# Mutational analysis of a minibinder against a flavin reductase-like protein

The target, a flavin reductase-like domain-containing protein from Pseudomonadota, was represented by this sequence: MMDQREFRTTLGHFPTGVAVVTTHDADSGPVGVTVSSFNAVSLEPALVLFSIGKTSPCHRSFDAAEGIAIHVLGHDQHELSTRFARGGTEKWAGLDYVRGKSGSPLLSDALAIFECRPYARYDGGDHTIFVVEVQSLRARDGEPLVFCRGSYRALAETAVC

The starting design was a helical minibinder of 63 residues: GMTIDEQIDKLYEEAKEINPKANEADFKFYLYQAVQDLTADNKSHEEKLYELIDYAKVYLKLQ

This is the structural model for those sequences.
């Protein structure tokens, strides 16, 4: 009915940050996936969201998760973004990470990190919308990684020169 | 058969022949997002491989 390629191209005009969401799966260990669907929801309670495709291999891990970490990527982290967009288990090979209080893998060099617990889930067609409550957060100095119209971008230092 | 990763690698090499300035990280992430975020429920593995060809063509038009 709708051309999915045109829909996706049109969506690409909206610039997004890039995030990696992680959890620990009791059977498979660390799980992570790159999303561009991270967004704010609420200040009280402190809620954010992201979505995962229902046919994604990692969906069941997030569906069963007791703890979830969200990593906002810095402008120099596009390799990490692509790494966690790939399939398979090799995305964790050789990668240093620690486990947070909820057991979720933490990618400590991220620009910002949100440690979360499940709050609600909603049907989003071919995706599940995961709403999560932020338990702790931190950020470092730096510029974000941006994705827009098929390209990783960095923010300009000033928009008016 | 051919994996999603292998198809994306192959399509990038072909795209680079058409547009030598095609950035590898940009191209691959665009295609991985197409697989992950907007995949239709009933598509087989083979159909996903064919969809990636069309997404690669769309990407090249954006450049």
């Amino acid at each position: 009915m709708m051309d999915q390629r045109e829909f996706r191209t049109t969506l690409g005009h909206f610039p997004t940050g890039v995030a990696v969401v992680t959890t620990h799966d009791a059977d498979s260990g660390p799980v992570g996936v790159t999303v561009s669907s991270f967004n704010a929801v609420s200040l009280e309670p402190a809620l954010v969201l992201f979505s995962i495709g229902k046919t994604s291999p990692c969906h069941r891990s997030f569906d069963a998760a007791e703890g979830i970490a969200i990593h906002v990527l810095g402008h120099d982290q596009h390799e990490l973004s692509t790494r966690f967009a790939r399939g398979g288990t090799e995305k964790w090979a050789g990668l240093d990470y620690v486990r947070g209080k909820s057991g979720s893998p933490l990618l400590s060099d991220a620009l910002a990190i949100f440690e979360c617990r499940p709050y609600a889930r909603y049907d989003g067609g071919d995706h599940t919308i995961f709403v999560v409550e932020v338990q702790s957060l931190r950020a470092r100095d730096g510029e974000p990684l941006v994705f827009c119209r098929g390209s990783y971008r960095a923010l300009a230092e000033t928009a008016v020169c | 058969g051919m994996t999603i990763d292998e198809q994306i690698d192959k399509l990038y090499e072909e795209a680079k022949e058409i547009n030598p300035k095609a950035n590898e990280a940009d191209f691959k992430f665009y295609l991985y997002q197409a697989v992950q975020d907007l995949t239709a429920d009933n598509k087989s593995h083979e159909e996903k491989l064919y969809e990636l060809i069309d997404y690669a063509k769309v990407y090249l038009k954006l450049q």

The site on the target comprised a helix bearing Gln4, Arg5 and Arg8, a strand containing Thr34 and Val35, a helical stretch around Ala85, and loop residues including Asp126, Phe147 and Arg149 to Tyr152. It thus offered charged groups, nonpolar surface and exposed backbone. All structures and outcomes described here were computed rather than measured, with each design judged at its predicted interface. Each variant was made from, and compared with, the best design so far, termed the baseline.

## 1. Position 39

Valine was put in place of Thr39, in the binder's second helix. The starting design could not be placed reliably on the target, so none of its residues had assignable contacts. The predicted outcome for binding was essentially no change. Placement remained uncertain, and the mutation was not kept.

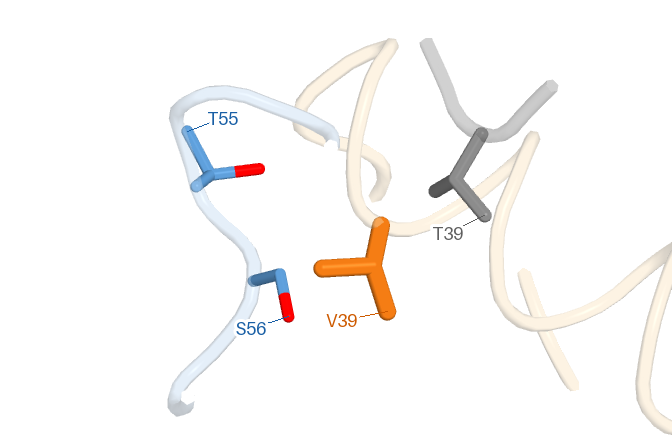
Valine (orange) in place of Thr39 (gray, old binder overlaid on the new pose), with target Thr55 and Ser56 (blue). In every panel, a dashed line is a polar contact in that particular model; the text follows the consensus of the predictions, so the two can differ.

## 2. Positions 26 and 33

Leucine in place of Asp26 and methionine in place of Gln33 made the second helix less polar. Together they lowered predicted affinity. No dependable pose emerged, and the two effects could not be separated.

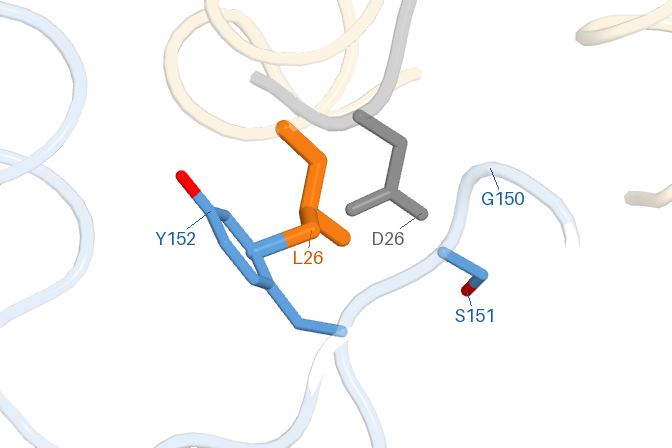
Leucine in place of Asp26, with target Gly150, Ser151 and Tyr152.

## 3. Position 36

Tyrosine in place of Gln36 exchanged an amide for an aromatic ring on the same helix. Modelled target engagement was reduced relative to the baseline. There were no trustworthy contacts to explain why.

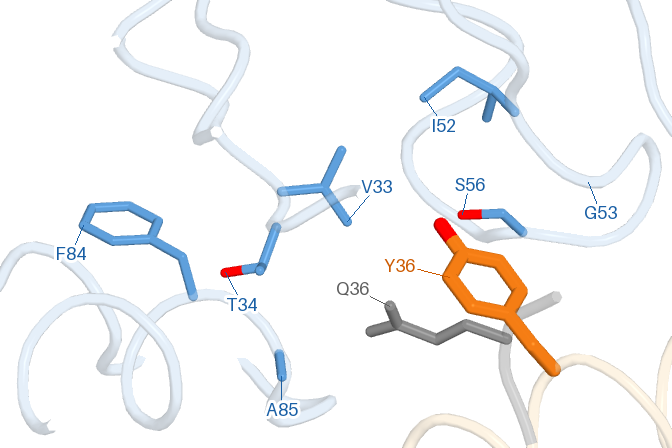
Tyrosine in place of Gln36, with target residues including Thr34, Phe84 and Ala85.

## 4. Position 29

Proline in place of Phe29, also in the second helix, rendered the binder less potent in the prediction. Its position was still unresolved, although proline, lacking a backbone amide hydrogen, may have disturbed the helix.

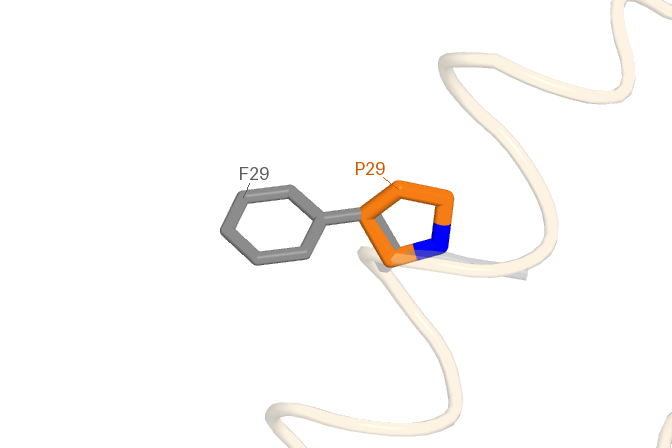
Proline in place of Phe29, with the old binder overlaid on the new pose and no target residue near enough to draw.

## 5. Position 51

Methionine was put in place of Glu51, removing a charge from the third helix. Predicted binding stayed about the same, again without a settled pose, and glutamate was retained.

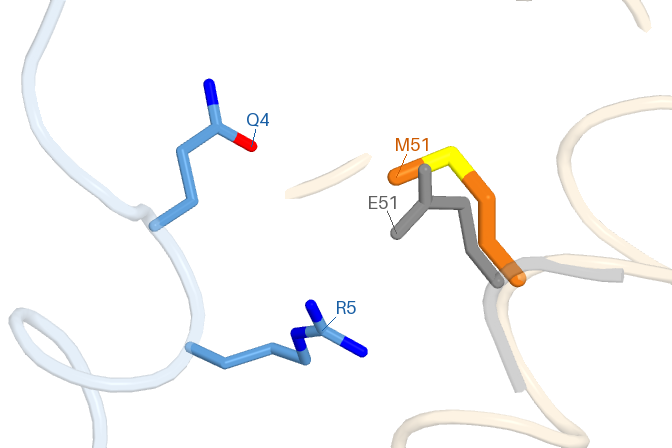
Methionine in place of Glu51, with target Gln4 and Arg5.

## 6. Position 38

Histidine in place of Leu38 brought a polar ring into the second helix. It left computed affinity roughly unchanged and the binding mode undefined. The starting design remained the baseline.

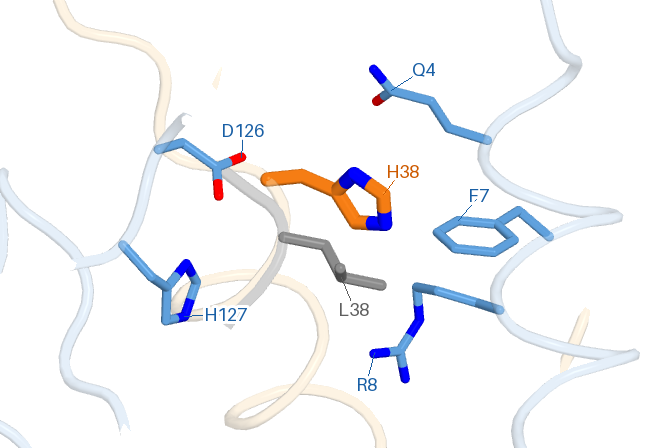
Histidine in place of Leu38, with target Gln4, Phe7, Arg8, Asp126 and His127.

## 7. Position 59

Tryptophan in place of Tyr59 enlarged an aromatic side chain on the third helix. Predicted engagement was greatly improved, and this variant became the baseline. The binder now adopted a well-defined pose, in which Trp59 lay against target Gly150 and hydrogen-bonded to its backbone. Glycine leaves the main chain accessible, which probably suited a broad, flat indole carrying its own hydrogen-bond donor.

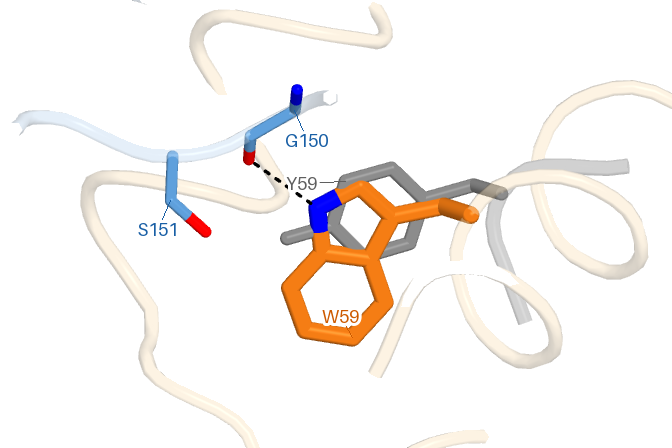
Tryptophan in place of Tyr59, with target Gly150 and Ser151.

## 8. Position 41

Proline was introduced in place of Asp41, which ended the second helix, hydrogen-bonded to target Gln4 and lay near the like-charged target Asp126. This rendered the modelled binder less potent. Pro41 only grazed Asp126, and binder Gln36 lost its hydrogen bond to the backbone of target Thr34. Proline may have distorted the end of the helix, outweighing any relief from repulsion.

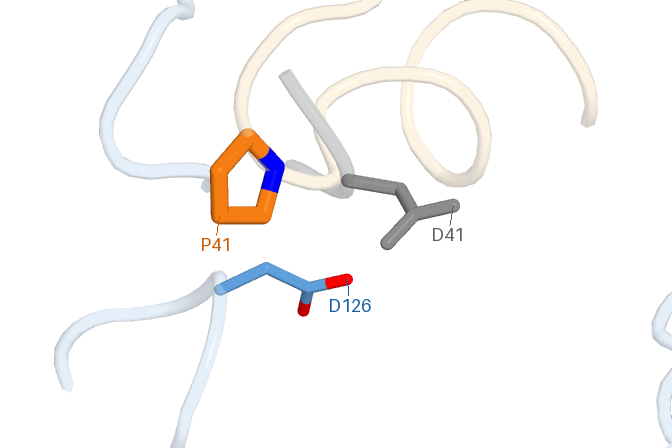
Proline in place of Asp41, with target Asp126 and the old binder overlaid on the new pose.

## 9. Position 37

Tyrosine was put in place of Asp37, a second-helix residue that formed a salt bridge with target Arg8. The predicted outcome was a decline. Tyr37 rested against target His127, but the bridge was gone, as was that between binder Glu51 and target Arg5. Binder Asp41 also lost its bond to target Gln4 and its proximity to Asp126. The new packing apparently could not repay the lost polar interactions.

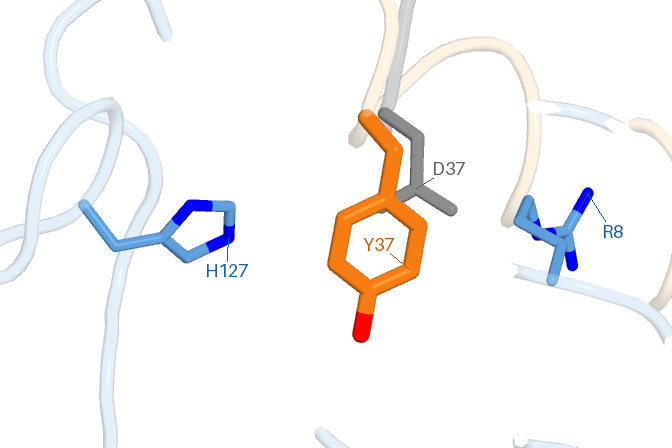
Tyrosine in place of Asp37, with target Arg8 and His127.

## 10. Position 59

Alanine in place of Trp59 removed the ring that covered target Gly150 and bonded to its backbone. It sharply lowered predicted affinity, and the binder could no longer be placed with confidence. Since neither tyrosine nor alanine had supported a defined pose, the indole appeared to be an anchor.

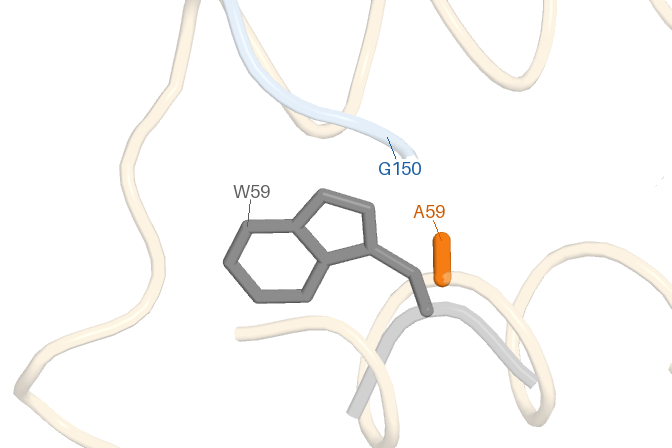
Alanine in place of Trp59, with target Gly150.

## 11. Positions 36 and 54

This variant carried methionine in place of Gln36 and proline in place of Asp54. Gln36 had hydrogen-bonded to the backbone of target Thr34 and Ala85, while Asp54, in the third helix, had lain against target Arg5 in a salt bridge. Computed engagement fell far below the baseline, and the pose became uncertain. Loss of the amide, loss of the charge or disruption of the helix could each have contributed.

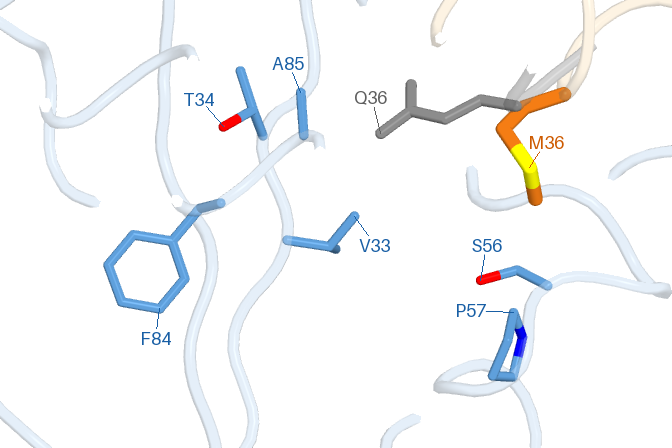
Methionine in place of Gln36, with target residues including Thr34, Phe84 and Ala85.

## 12. Positions 8 and 29

Valine in place of Ile8 was combined with tyrosine in place of Phe29. Ile8, in the first helix, had no persistent target contact, whereas Phe29 nestled among target Thr34, Ser81, Ala85, Phe147 and Tyr152. The pair was predicted to render the binder less potent. Tyr29 kept these neighbours except Ser81, and binder Gln36 lost its bond to target Thr34. The added hydroxyl may have fitted this largely nonpolar pocket poorly, although an effect of Val8 on the fold could not be excluded.

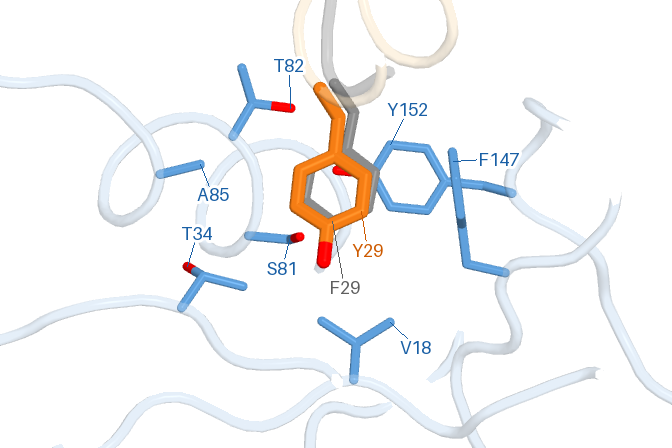
Tyrosine in place of Phe29, with target residues including Thr34, Ser81, Ala85, Phe147 and Tyr152.

## 13. Position 33

Methionine was put in place of Gln33, which only brushed target Arg8, Ser36 and Phe147. The predicted outcome was an improvement, and the mutation joined Trp59 in the baseline. Met33 settled against target Thr34 and Val35, although binder Tyr30 lost its packing against target Arg8. A flexible, nonpolar chain probably matched this strand better than an amide did. Its earlier appearance, in variant 2, had been confounded by Leu26 and the absence of Trp59.

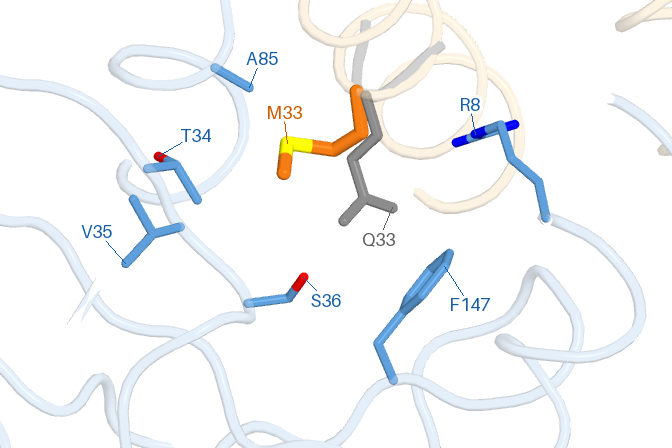
Methionine in place of Gln33, with target residues including Arg8, Thr34, Val35 and Phe147.

## 14. Positions 34 and 62

Glutamate in place of Ala34, in the second helix, accompanied tryptophan in place of Leu62, in the third. Ala34 had made marginal contact with target Arg8, and Leu62 with target Thr9, Arg149 and Gly150. The mutations greatly lowered expected affinity.

Nevertheless, Glu34 formed a salt bridge with Arg8, and Trp62 bonded to the Thr9 backbone while pressing against target Thr9, Gly12, Arg149 and Gly150. Binder Met33 also reached target Ala85. However, binder Ala25, Tyr30 and Tyr32 lost their packing against target Tyr152, Gly150 and Thr82, respectively, and binder Lys57 approached the like-charged target Arg5. The larger side chains may have shifted the binder, trading overall fit for local contacts, but neither was tested alone.

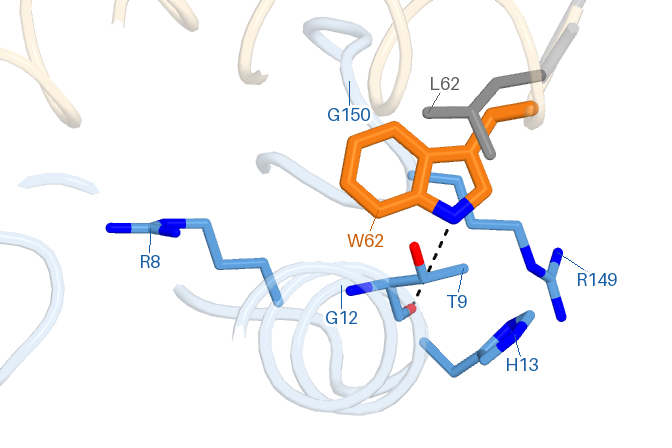
Tryptophan in place of Leu62, with target residues including Thr9, Gly12, Arg149 and Gly150.

## 15. Positions 41 and 58

Leucine in place of Asp41 was paired with aspartate in place of Val58. Asp41 had bonded to target Gln4 near target Asp126, while Val58, in the third helix, had scarcely reached target Arg5 and Thr9. Modelled engagement improved, and both mutations entered the baseline.

Leu41 leaned against Gln4, and Asp58 formed a salt bridge with Arg5, while binder Glu51 and Asp54 lost theirs. Binder Tyr30 gained hydrogen bonds and packing with target Arg8, against which binder Asp37 no longer packed. Relief of repulsion without proline's backbone constraint, a better-placed partner for Arg5, or both might explain the gain.

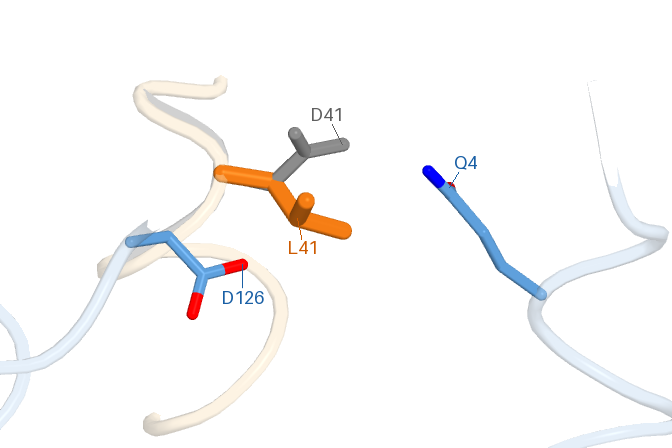
Leucine in place of Asp41, with target Gln4 and Asp126.

## 16. Positions 42 and 62

Tyrosine in place of Asn42 was combined with valine in place of Leu62. Asn42, in a loop, had lightly touched target Thr55, and Leu62 now rested against target Arg149. The pair rendered the binder less potent in the model and was not kept. Tyr42 packed against Thr55, but Val62 only skimmed target Thr9 and Arg149. Valine's shorter reach may have been responsible, although its effect was not isolated.

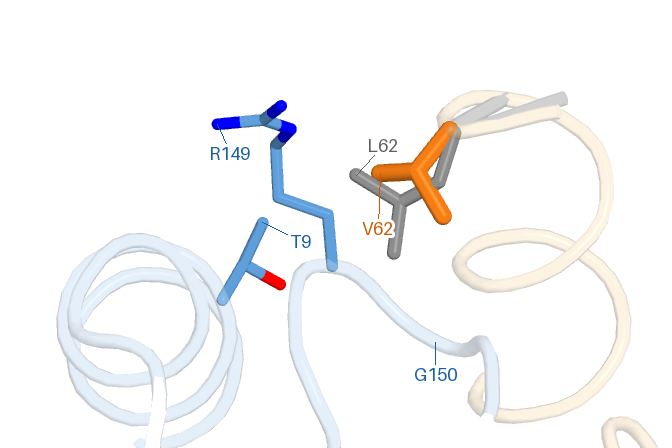
Valine in place of Leu62, with target Thr9, Arg149 and Gly150.

## The best design and the preferences of the site

Variant 15, carrying Met33, Leu41, Asp58 and Trp59, ranked highest, with a confidently modelled interface and far better predicted binding than the starting design.

Its sequence was: GMTIDEQIDKLYEEAKEINPKANEADFKFYLYMAVQDLTALNKSHEEKLYELIDYAKDWLKLQ

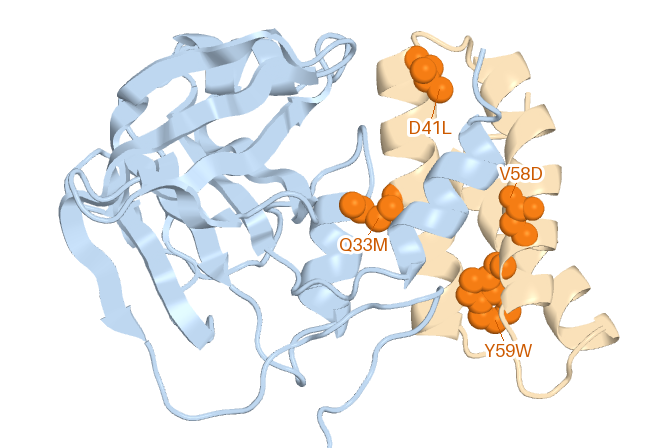
The final complex, with the target in pale blue, the binder in pale orange and the side chains that differ from the start as orange spheres.

The predictions most clearly favored tryptophan at binder position 59, covering and hydrogen-bonding to target Gly150. On the second helix they favored methionine at 33 against target Thr34 and Val35. Paired mutations gave less direct support for phenylalanine at 29, in the pocket lined by target Phe147 and Tyr152, and glutamine at 36, bonding to the backbone of target Thr34 and Ala85. Binder Tyr30 and Tyr32, never varied, extended the packing, while Asp26 hydrogen-bonded to target Ser151 and Tyr152.

Around this core, the models favored acidic partners for the target's arginines, with Asp37 facing Arg8 and, more tentatively, Asp58 facing Arg5. Leucine appeared suitable at 41, beside target Gln4, and at 62, against target Arg149, again on paired evidence. The predictions disfavored prolines in the interface helices, tyrosine or alanine at 59, tyrosine at 37, and simultaneous enlargement of 34 and 62, whose new contacts came with lost packing elsewhere.